# Shaping a minibinder for Streptococcus suis SSU05_1549

Our target is the UPF0298 protein SSU05_1549 from Streptococcus suis. Its binding site spans a tyrosine-rich stretch of strands, the neighbouring loops and a helix.

Target sequence: MFEKKNRTCLTVYLHYNRDARKLSQYGDIVYHSKRLQYVLVYMDQELVKATILKLKKERFVKKVVPSYIKELDQNFVGNLWRDEEPSVVG

We start from this helical binder of 81 residues: PSADELEEEAEILFIELTPQFIPDVPERDIRRMLGGSERERQRMMRRLRRENPDFNEAQSNFILATYRAGMARVREARANQ

The two are predicted to dock like this:
Amino acid sequence: MFEKKNRTCLTVYLHYNRDARKLSQYGDIVYHSKRLQYVLVYMDQELVKATILKLKKERFVKKVVPSYIKELDQNFVGNLWRDEEPSVVG
Amino acid sequence: PSADELEEEAEILFIELTPQFIPDVPERDIRRMLGGSERERQRMMRRLRRENPDFNEAQSNFILATYRAGMARVREARANQ
């Protein structure tokens, strides 16, 4: 059974595209823009602050930007998610 | 923010939203939707709804409307240059 977890995304800008594979240790890579040199990495919300701190120390990382979903109208977005939390989400 | 920055933000938000509703969407489908026309994005969303029973029209319309709104800001910013 699959549950919707509180997961979020970080946008990680790279100096070089070849370093994108190094990000797999931090979470799930959902997209890599070779033209704009960024990678979107999904992870559990609880890991975000620690991951940002680790990535800021990495020489291969140019910049780290938090989720853009936080800027959406939360009432509207909440209506699209299953707000009623069943025991099992499938 | 510049038109280029607004376009990047619209792109990133589209990419970020899609896995929230369709966790298994392949990167190639995301890439094709971003690189295609509005009609192509709509066609792909219809396919994704057929393939994913929990993904419904309201959710797909939200993703598309959010991207359309972002790109409208881009067009407005470019028109002011």

All structures and binding effects here are computed, and would need experiments to confirm them. Each round mutates the current lead, meaning the best binder so far.

## Round 1: Glu16→Phe

Would Glu16→Phe make the starting design bind any differently? Yes, it is predicted to bind far more weakly.

Glu16, in the binder's first helix, lies against target Cys9, Ser67 and Ile69, and its hydrogen bonds include those to Ser67 and the Tyr68 backbone. A phenyl ring cannot make those bonds, which may explain why no reliable pose emerges. We keep the starting design.

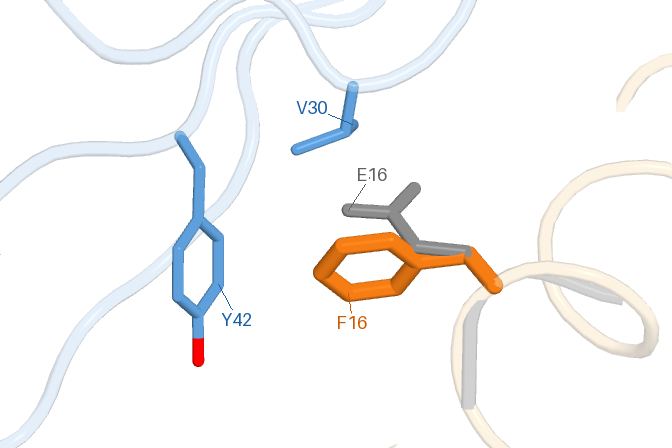
Glu16→Phe near target Val30 and Tyr42, with the old binder laid onto the new pose, the old side chain gray, the new one orange and target residues blue. The close-ups each come from a single predicted structure, whose polar contacts are dashed; the text follows the consensus of the predictions, so the two can differ.

## Round 2: Glu9→Ile + Pro19→Leu

How does Glu9→Ile + Pro19→Leu fare against the current lead? Far better, by prediction.

In helix 1, Ile9 keeps glutamate's contact with target Tyr68, while Leu19 keeps proline's contact with target Tyr42 and adds Val30. The pose shifts, and binder Glu7 gains a salt bridge to target Arg35. More hydrophobic packing and the removal of a helix-straining proline are plausible causes, though we cannot separate them. Both mutations carry forward.

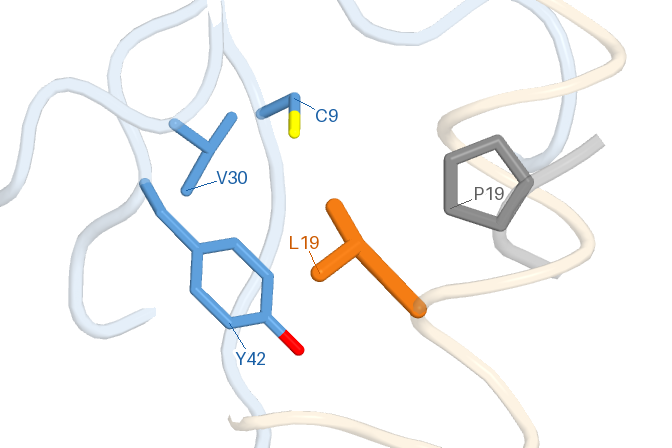
Pro19→Leu with target Cys9, Val30 and Tyr42.

## Round 3: Asp4→Trp + Ile12→Val + Glu16→Val

Before we order Asp4→Trp + Ile12→Val + Glu16→Val, does it hurt binding? Yes, predicted binding suffers badly.

Trp4 gives up aspartate's contacts with target Arg35 and Leu36. Val12 still meets target Tyr38 and Leu40 but loses Thr11 and Tyr68, and Val16 retains only target Cys9. The binder moves, and any of these losses could contribute. The lead stands.

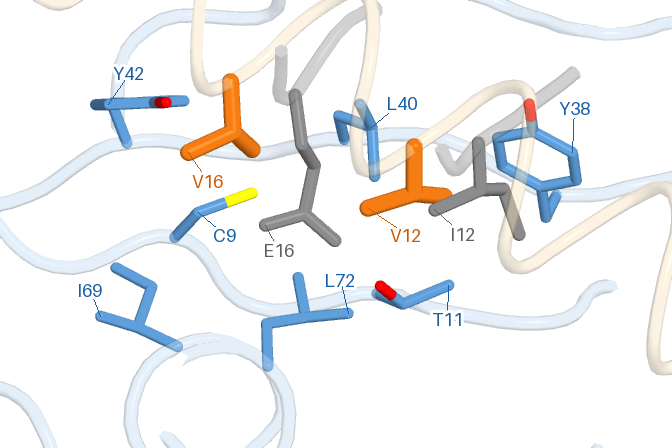
Ile12→Val + Glu16→Val with target Cys9, Thr11, Tyr38, Leu40 and Ile69.

## Round 4: Ile30→Leu

Can anyone tell me whether Ile30→Leu improves affinity? No, computed affinity is steady.

Either side chain, projecting from helix 2, rests on target Tyr31. They share size and hydrophobicity, so this contact seems indifferent to where the chain branches. We keep Ile30.

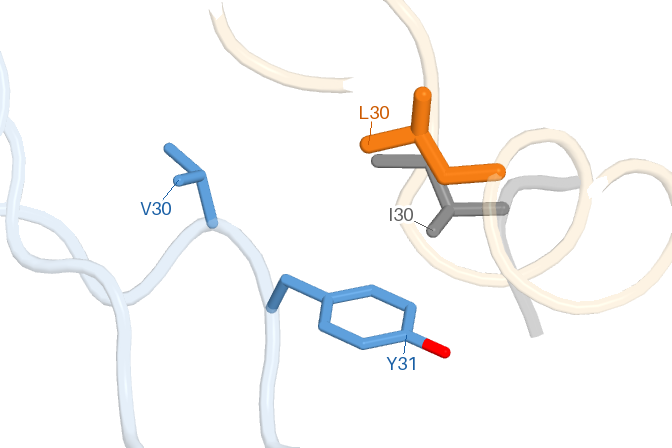
Ile30→Leu with target Val30 and Tyr31.

## Round 5: Leu13→Ile

Could Leu13→Ile weaken the interaction? Unlikely; it is expected to stay similar.

As the pose adjusts, this helix 1 residue trades target Ile69 for neighbouring Tyr68. One hydrophobic contact appears to stand in for another, and the lead is unchanged.

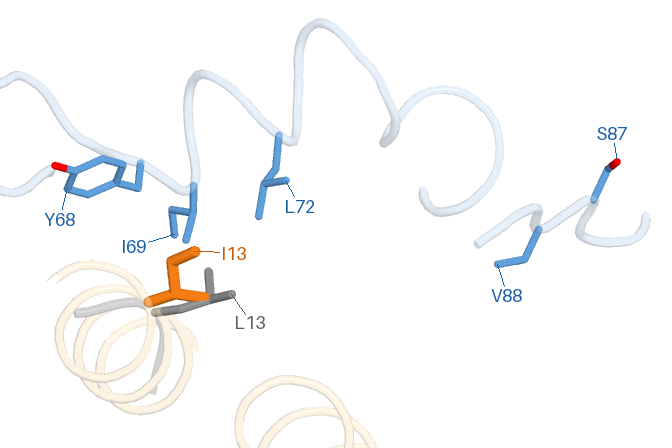
Leu13→Ile with target Tyr68, Ile69 and Leu72.

## Round 6: Glu8→Ile + Leu13→Phe + Glu27→Met

Would Glu8→Ile + Leu13→Phe + Glu27→Met alter binding? Yes, modelled binding is weaker.

Phe13 leaves target Ile69 for Tyr68, Leu72 and Phe76. Ile8 and, in helix 2, Met27 preserve their packing but lose hydrogen bonds to target Tyr13 and the His32 backbone, respectively. Binder Ile9 also loses target Tyr68. The new aromatic contacts may not repay these losses, though no single mutation can be blamed. We take none forward.

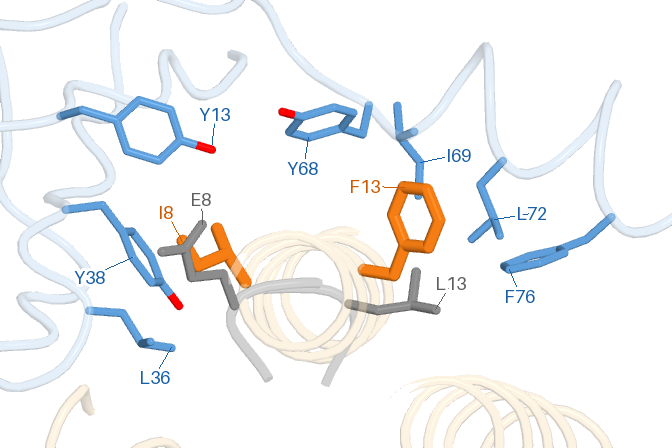
Glu8→Ile + Leu13→Phe with target Tyr13, Leu36, Tyr38, Tyr68, Leu72 and Phe76.

## Round 7: Glu16→Leu + Leu19→Phe + Thr66→Met

How does Glu16→Leu + Leu19→Phe + Thr66→Met compare with the current lead? It is predicted to fare worse.

In a shifted pose, Phe19 still covers target Val30 and Tyr42, and Met66 in helix 4 newly reaches target Phe76. Leu16 stays against the target loop but cannot hydrogen-bond to its Ser67 or Tyr68, suggesting that filling this space is not enough. The lead holds.

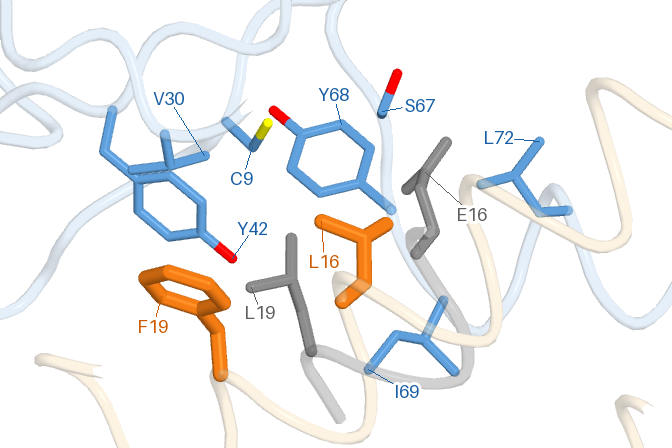
Glu16→Leu + Leu19→Phe with target Cys9, Val30, Tyr42, Ser67 and Ile69.

## Round 8: Gln20→Val

If Gln20→Val goes on our order sheet, does binding suffer? No, the computed effect is essentially neutral.

Gln20, late in helix 1, only grazes target Ile69. Valine instead meets Phe2 near the target's N-terminus, a contact that apparently adds little. Gln20 stays.

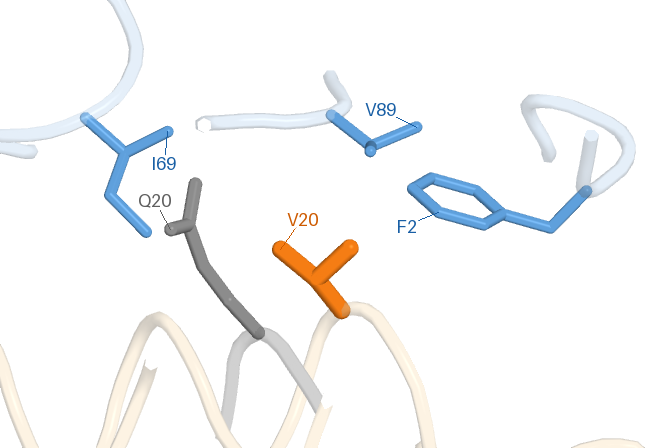
Gln20→Val with target Phe2, Ile69 and Val89.

## Round 9: Leu13→Ile + Gln20→Phe + Ile30→Phe

Does Leu13→Ile + Gln20→Phe + Ile30→Phe raise affinity? Yes, predicted affinity improves.

Ile13 again switches from target Ile69 to Tyr68, a change that is neutral alone. Like the residues they replace, Phe20 brushes target Ile69 and Phe30 sits on target Tyr31. Pairing two aromatic rings might help, but the contacts do not clearly explain the gain. All three mutations enter the lead.

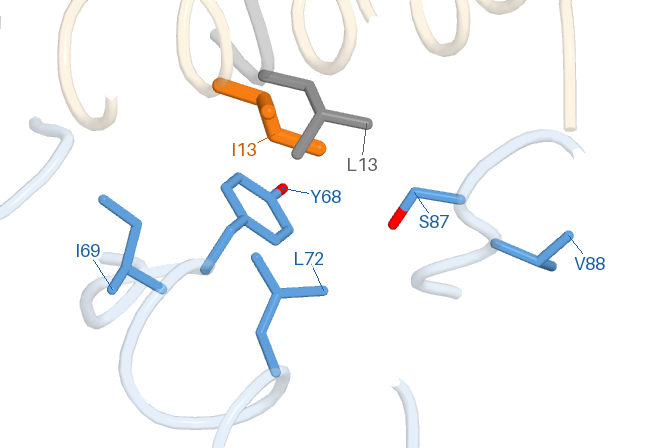
Leu13→Ile with target Tyr68, Ile69, Leu72, Ser87 and Val88.

## Round 10: Glu11→Val + Glu16→Thr + Pro23→Trp

Might Glu11→Val + Glu16→Thr + Pro23→Trp weaken the interaction? Yes, it is expected to weaken greatly.

In the lead, Glu11 hydrogen-bonds to target Tyr38 and Glu16 to target Ser67 and Tyr68, while Pro23, in a binder loop, has no lasting contact. The variant cannot be placed with confidence, so blaming the missing glutamates is only an inference. We set it aside.

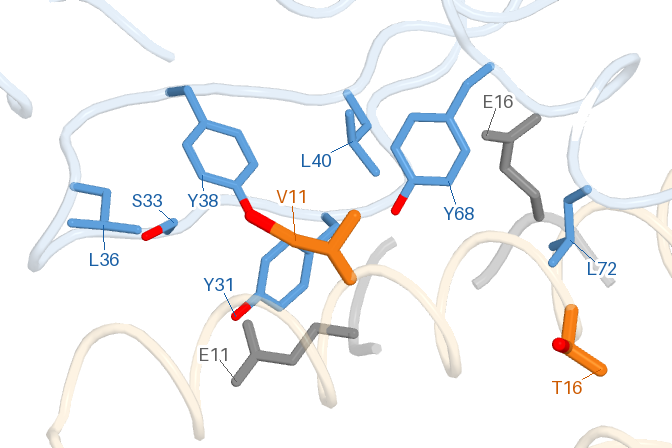
Glu11→Val + Glu16→Thr with target Tyr31, Tyr38, Leu40 and Tyr68.

## Round 11: Phe20→Glu + Ala69→Trp

Would the binder hold on any differently with Phe20→Glu + Ala69→Trp? No, modelled binding is much the same.

In helix 4, Trp69 gains contacts that alanine lacks, touching target Pro86 and hydrogen-bonding to Glu85. Binder Glu20 presses on target Ile69 but brings its negative charge near target Asp73. Gain and repulsion may cancel, or both may be minor. Neither mutation is kept.

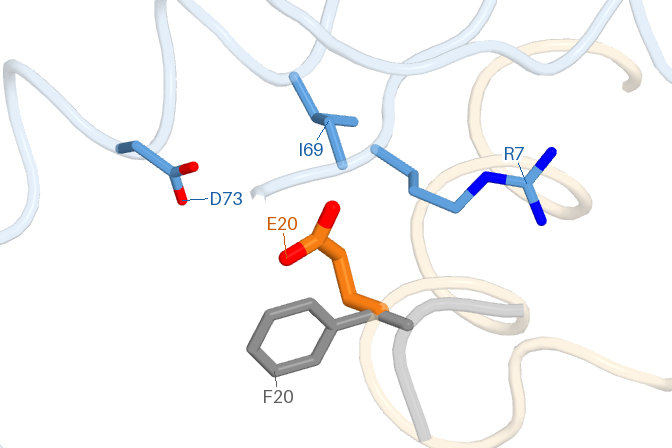
Phe20→Glu with target Arg7, Ile69 and Asp73.

## Round 12: Glu16→Tyr

How does Glu16→Tyr fare beside the current lead? Far worse, the prediction says.

Of glutamate's target partners, tyrosine keeps only Ile69, and both hydrogen bonds vanish. The binder shifts, and its Ile12 loses target Thr11 and Tyr68. A hydroxyl on a bulky ring seems a poor substitute for a carboxylate here. Glu16 remains.

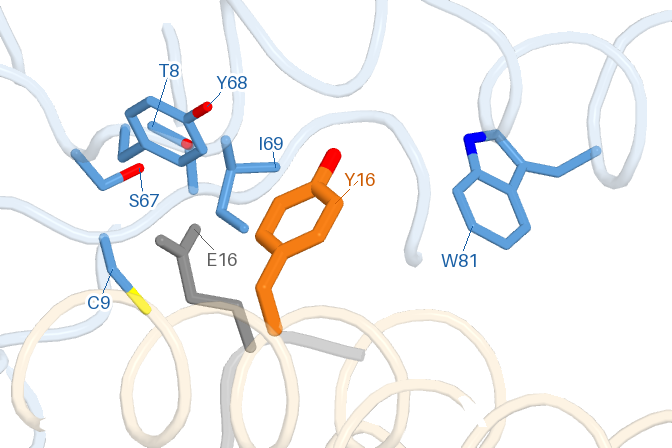
Glu16→Tyr with target Cys9, Ser67, Tyr68, Ile69 and Trp81.

## Round 13: Glu16→Leu + Phe21→Trp + Pro23→Tyr

Suppose we order Glu16→Leu + Phe21→Trp + Pro23→Tyr: does it hurt binding? Yes, the predicted loss is large.

Two previously unengaged positions find partners as the pose moves: Trp21 meets target Phe2, and Tyr23 meets target Glu3 and Tyr42. Leu16, however, holds only target Cys9. The added aromatics seemingly cannot make up for the lost loop hydrogen bonds, and the lead stands.

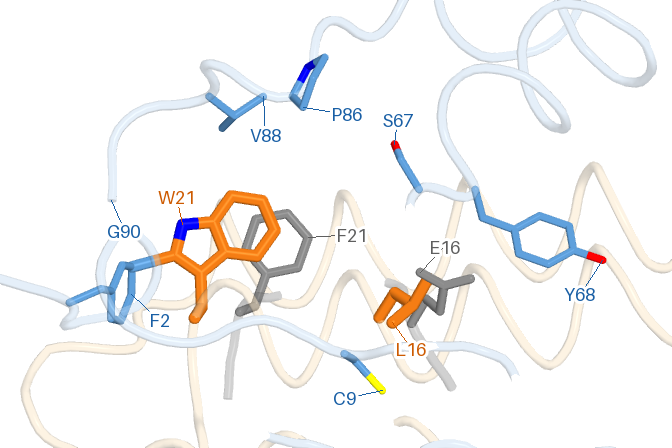
Glu16→Leu + Phe21→Trp with target Phe2, Cys9, Ser67 and Tyr68.

## Round 14: Glu8→Ala

Would you say Glu8→Ala improves affinity? Yes, computed affinity rises.

Alanine, in helix 1, still nestles against target Tyr13, Leu36 and Tyr38, giving up only the hydrogen bond to Tyr13. Perhaps that bond does not repay the cost of stripping water from a charge among these side chains. Alanine also favors a helix. Ala8 joins the lead.

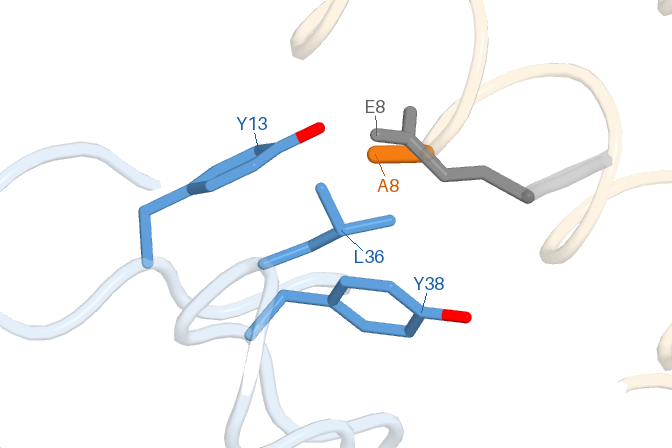
Glu8→Ala with target Tyr13, Leu36 and Tyr38.

## Round 15: Glu11→Gln + Phe21→Thr

Could Glu11→Gln + Phe21→Thr loosen the complex? Probably not; predicted binding stays similar.

Gln11 preserves the hydrogen bond to target Tyr38 but loses the salt bridge to Arg35. Thr21 replaces a glancing contact at target Leu80 with packing and a hydrogen bond at Trp81. The exchange may be roughly even, and we keep the lead.

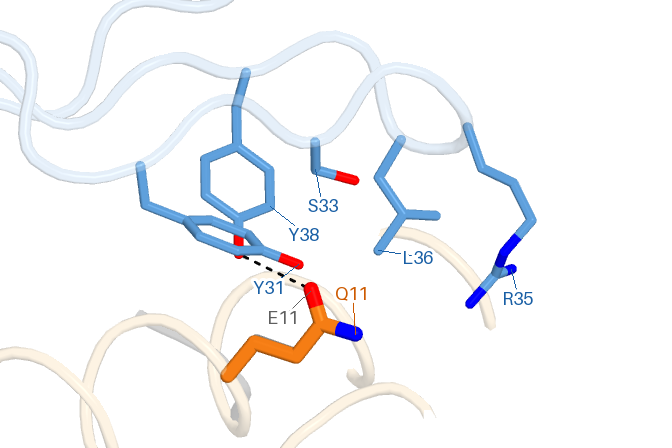
Glu11→Gln with target Arg35, Leu36 and Tyr38.

## Round 16: Ile12→Trp + Glu16→Thr + Gln59→Leu

Would Ile12→Trp + Glu16→Thr + Gln59→Leu change how tightly the binder holds? Yes, it is modelled to hold more weakly.

In a rearranged pose, Trp12 leaves target Thr11, Tyr38 and Leu40 and takes over Glu16's former partners. Thr16 ends up at target Trp81, and Leu59 in helix 4 loses glutamine's contact with target Leu80. The large ring and the missing carboxylate may both displace helix 1. None is adopted.

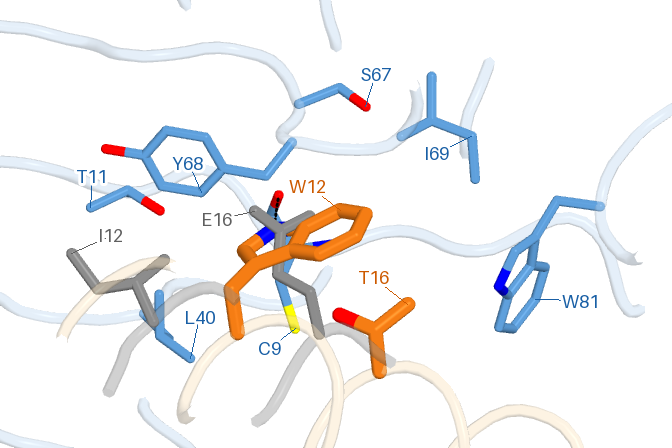
Ile12→Trp + Glu16→Thr with target Cys9, Ser67, Tyr68, Ile69 and Trp81.

## Round 17: Glu7→Leu

Briefly, how does Glu7→Leu fare against the current lead? About equally, as computed.

Leu7, in helix 1, still touches target Leu36 but cannot form glutamate's salt bridge with Arg35. Binder Asp4 picks up that bridge, which may cushion the change. Glu7 stays.

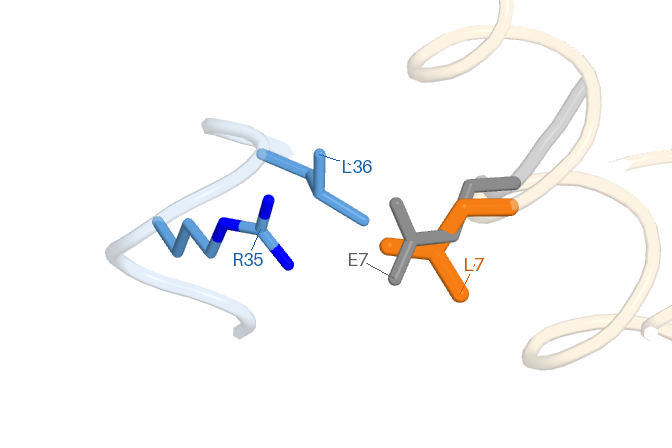
Glu7→Leu with target Arg35 and Leu36.

## The resulting design and what this target wants

The best design carries Glu8→Ala + Glu9→Ile + Leu13→Ile + Pro19→Leu + Gln20→Phe + Ile30→Phe. It is predicted to bind far better than the start, with a confidently modelled interface.

Final sequence: PSADELEAIAEIIFIELTLFFIPDVPERDFRRMLGGSERERQRMMRRLRRENPDFNEAQSNFILATYRAGMARVREARANQ

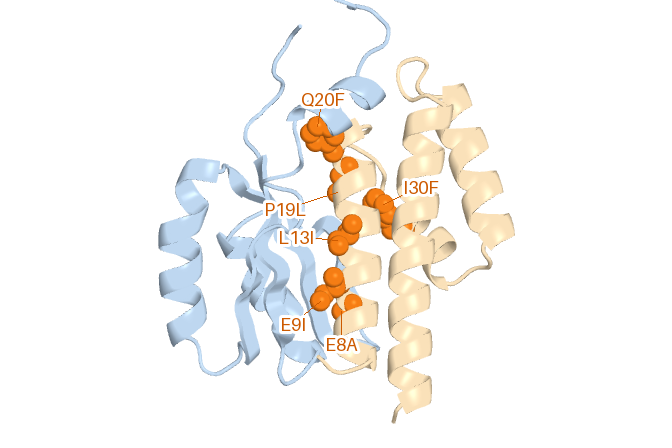
The whole final complex, with the target pale blue, the binder pale orange and side chains that differ from the start as orange spheres.

The predictions favor a first helix laid across the target's strands, with Glu16 hydrogen-bonded to target Ser67 and the Tyr68 backbone. Every variant lacking that glutamate fares worse, although only phenylalanine and tyrosine are tested alone.

Around it, they favor nonpolar side chains: small Ala8 against target Tyr13, Leu36 and Tyr38; Ile9 and Ile13 on target Tyr68; Ile12 and Ile15 over target Leu40; and Leu19 on target Val30 and Tyr42. Binder Phe30 and Leu34 cover target Tyr31, while binder Phe62 meets target Phe76 and Leu80. Of these choices, only Ala8 shows a predicted benefit in isolation.

The favored design also hydrogen-bonds Glu11 to target Tyr38, and Glu27 and Arg31 to the target's His32 backbone. Individual salt bridges to target Arg35 look replaceable, and binder position 20 appears tolerant. The predictions argue against replacing Glu16, putting glutamate at position 8, or counting on extra peripheral contacts to rescue a disturbed centre. More tentatively, they discourage resizing Ile12 or leaving proline at position 19.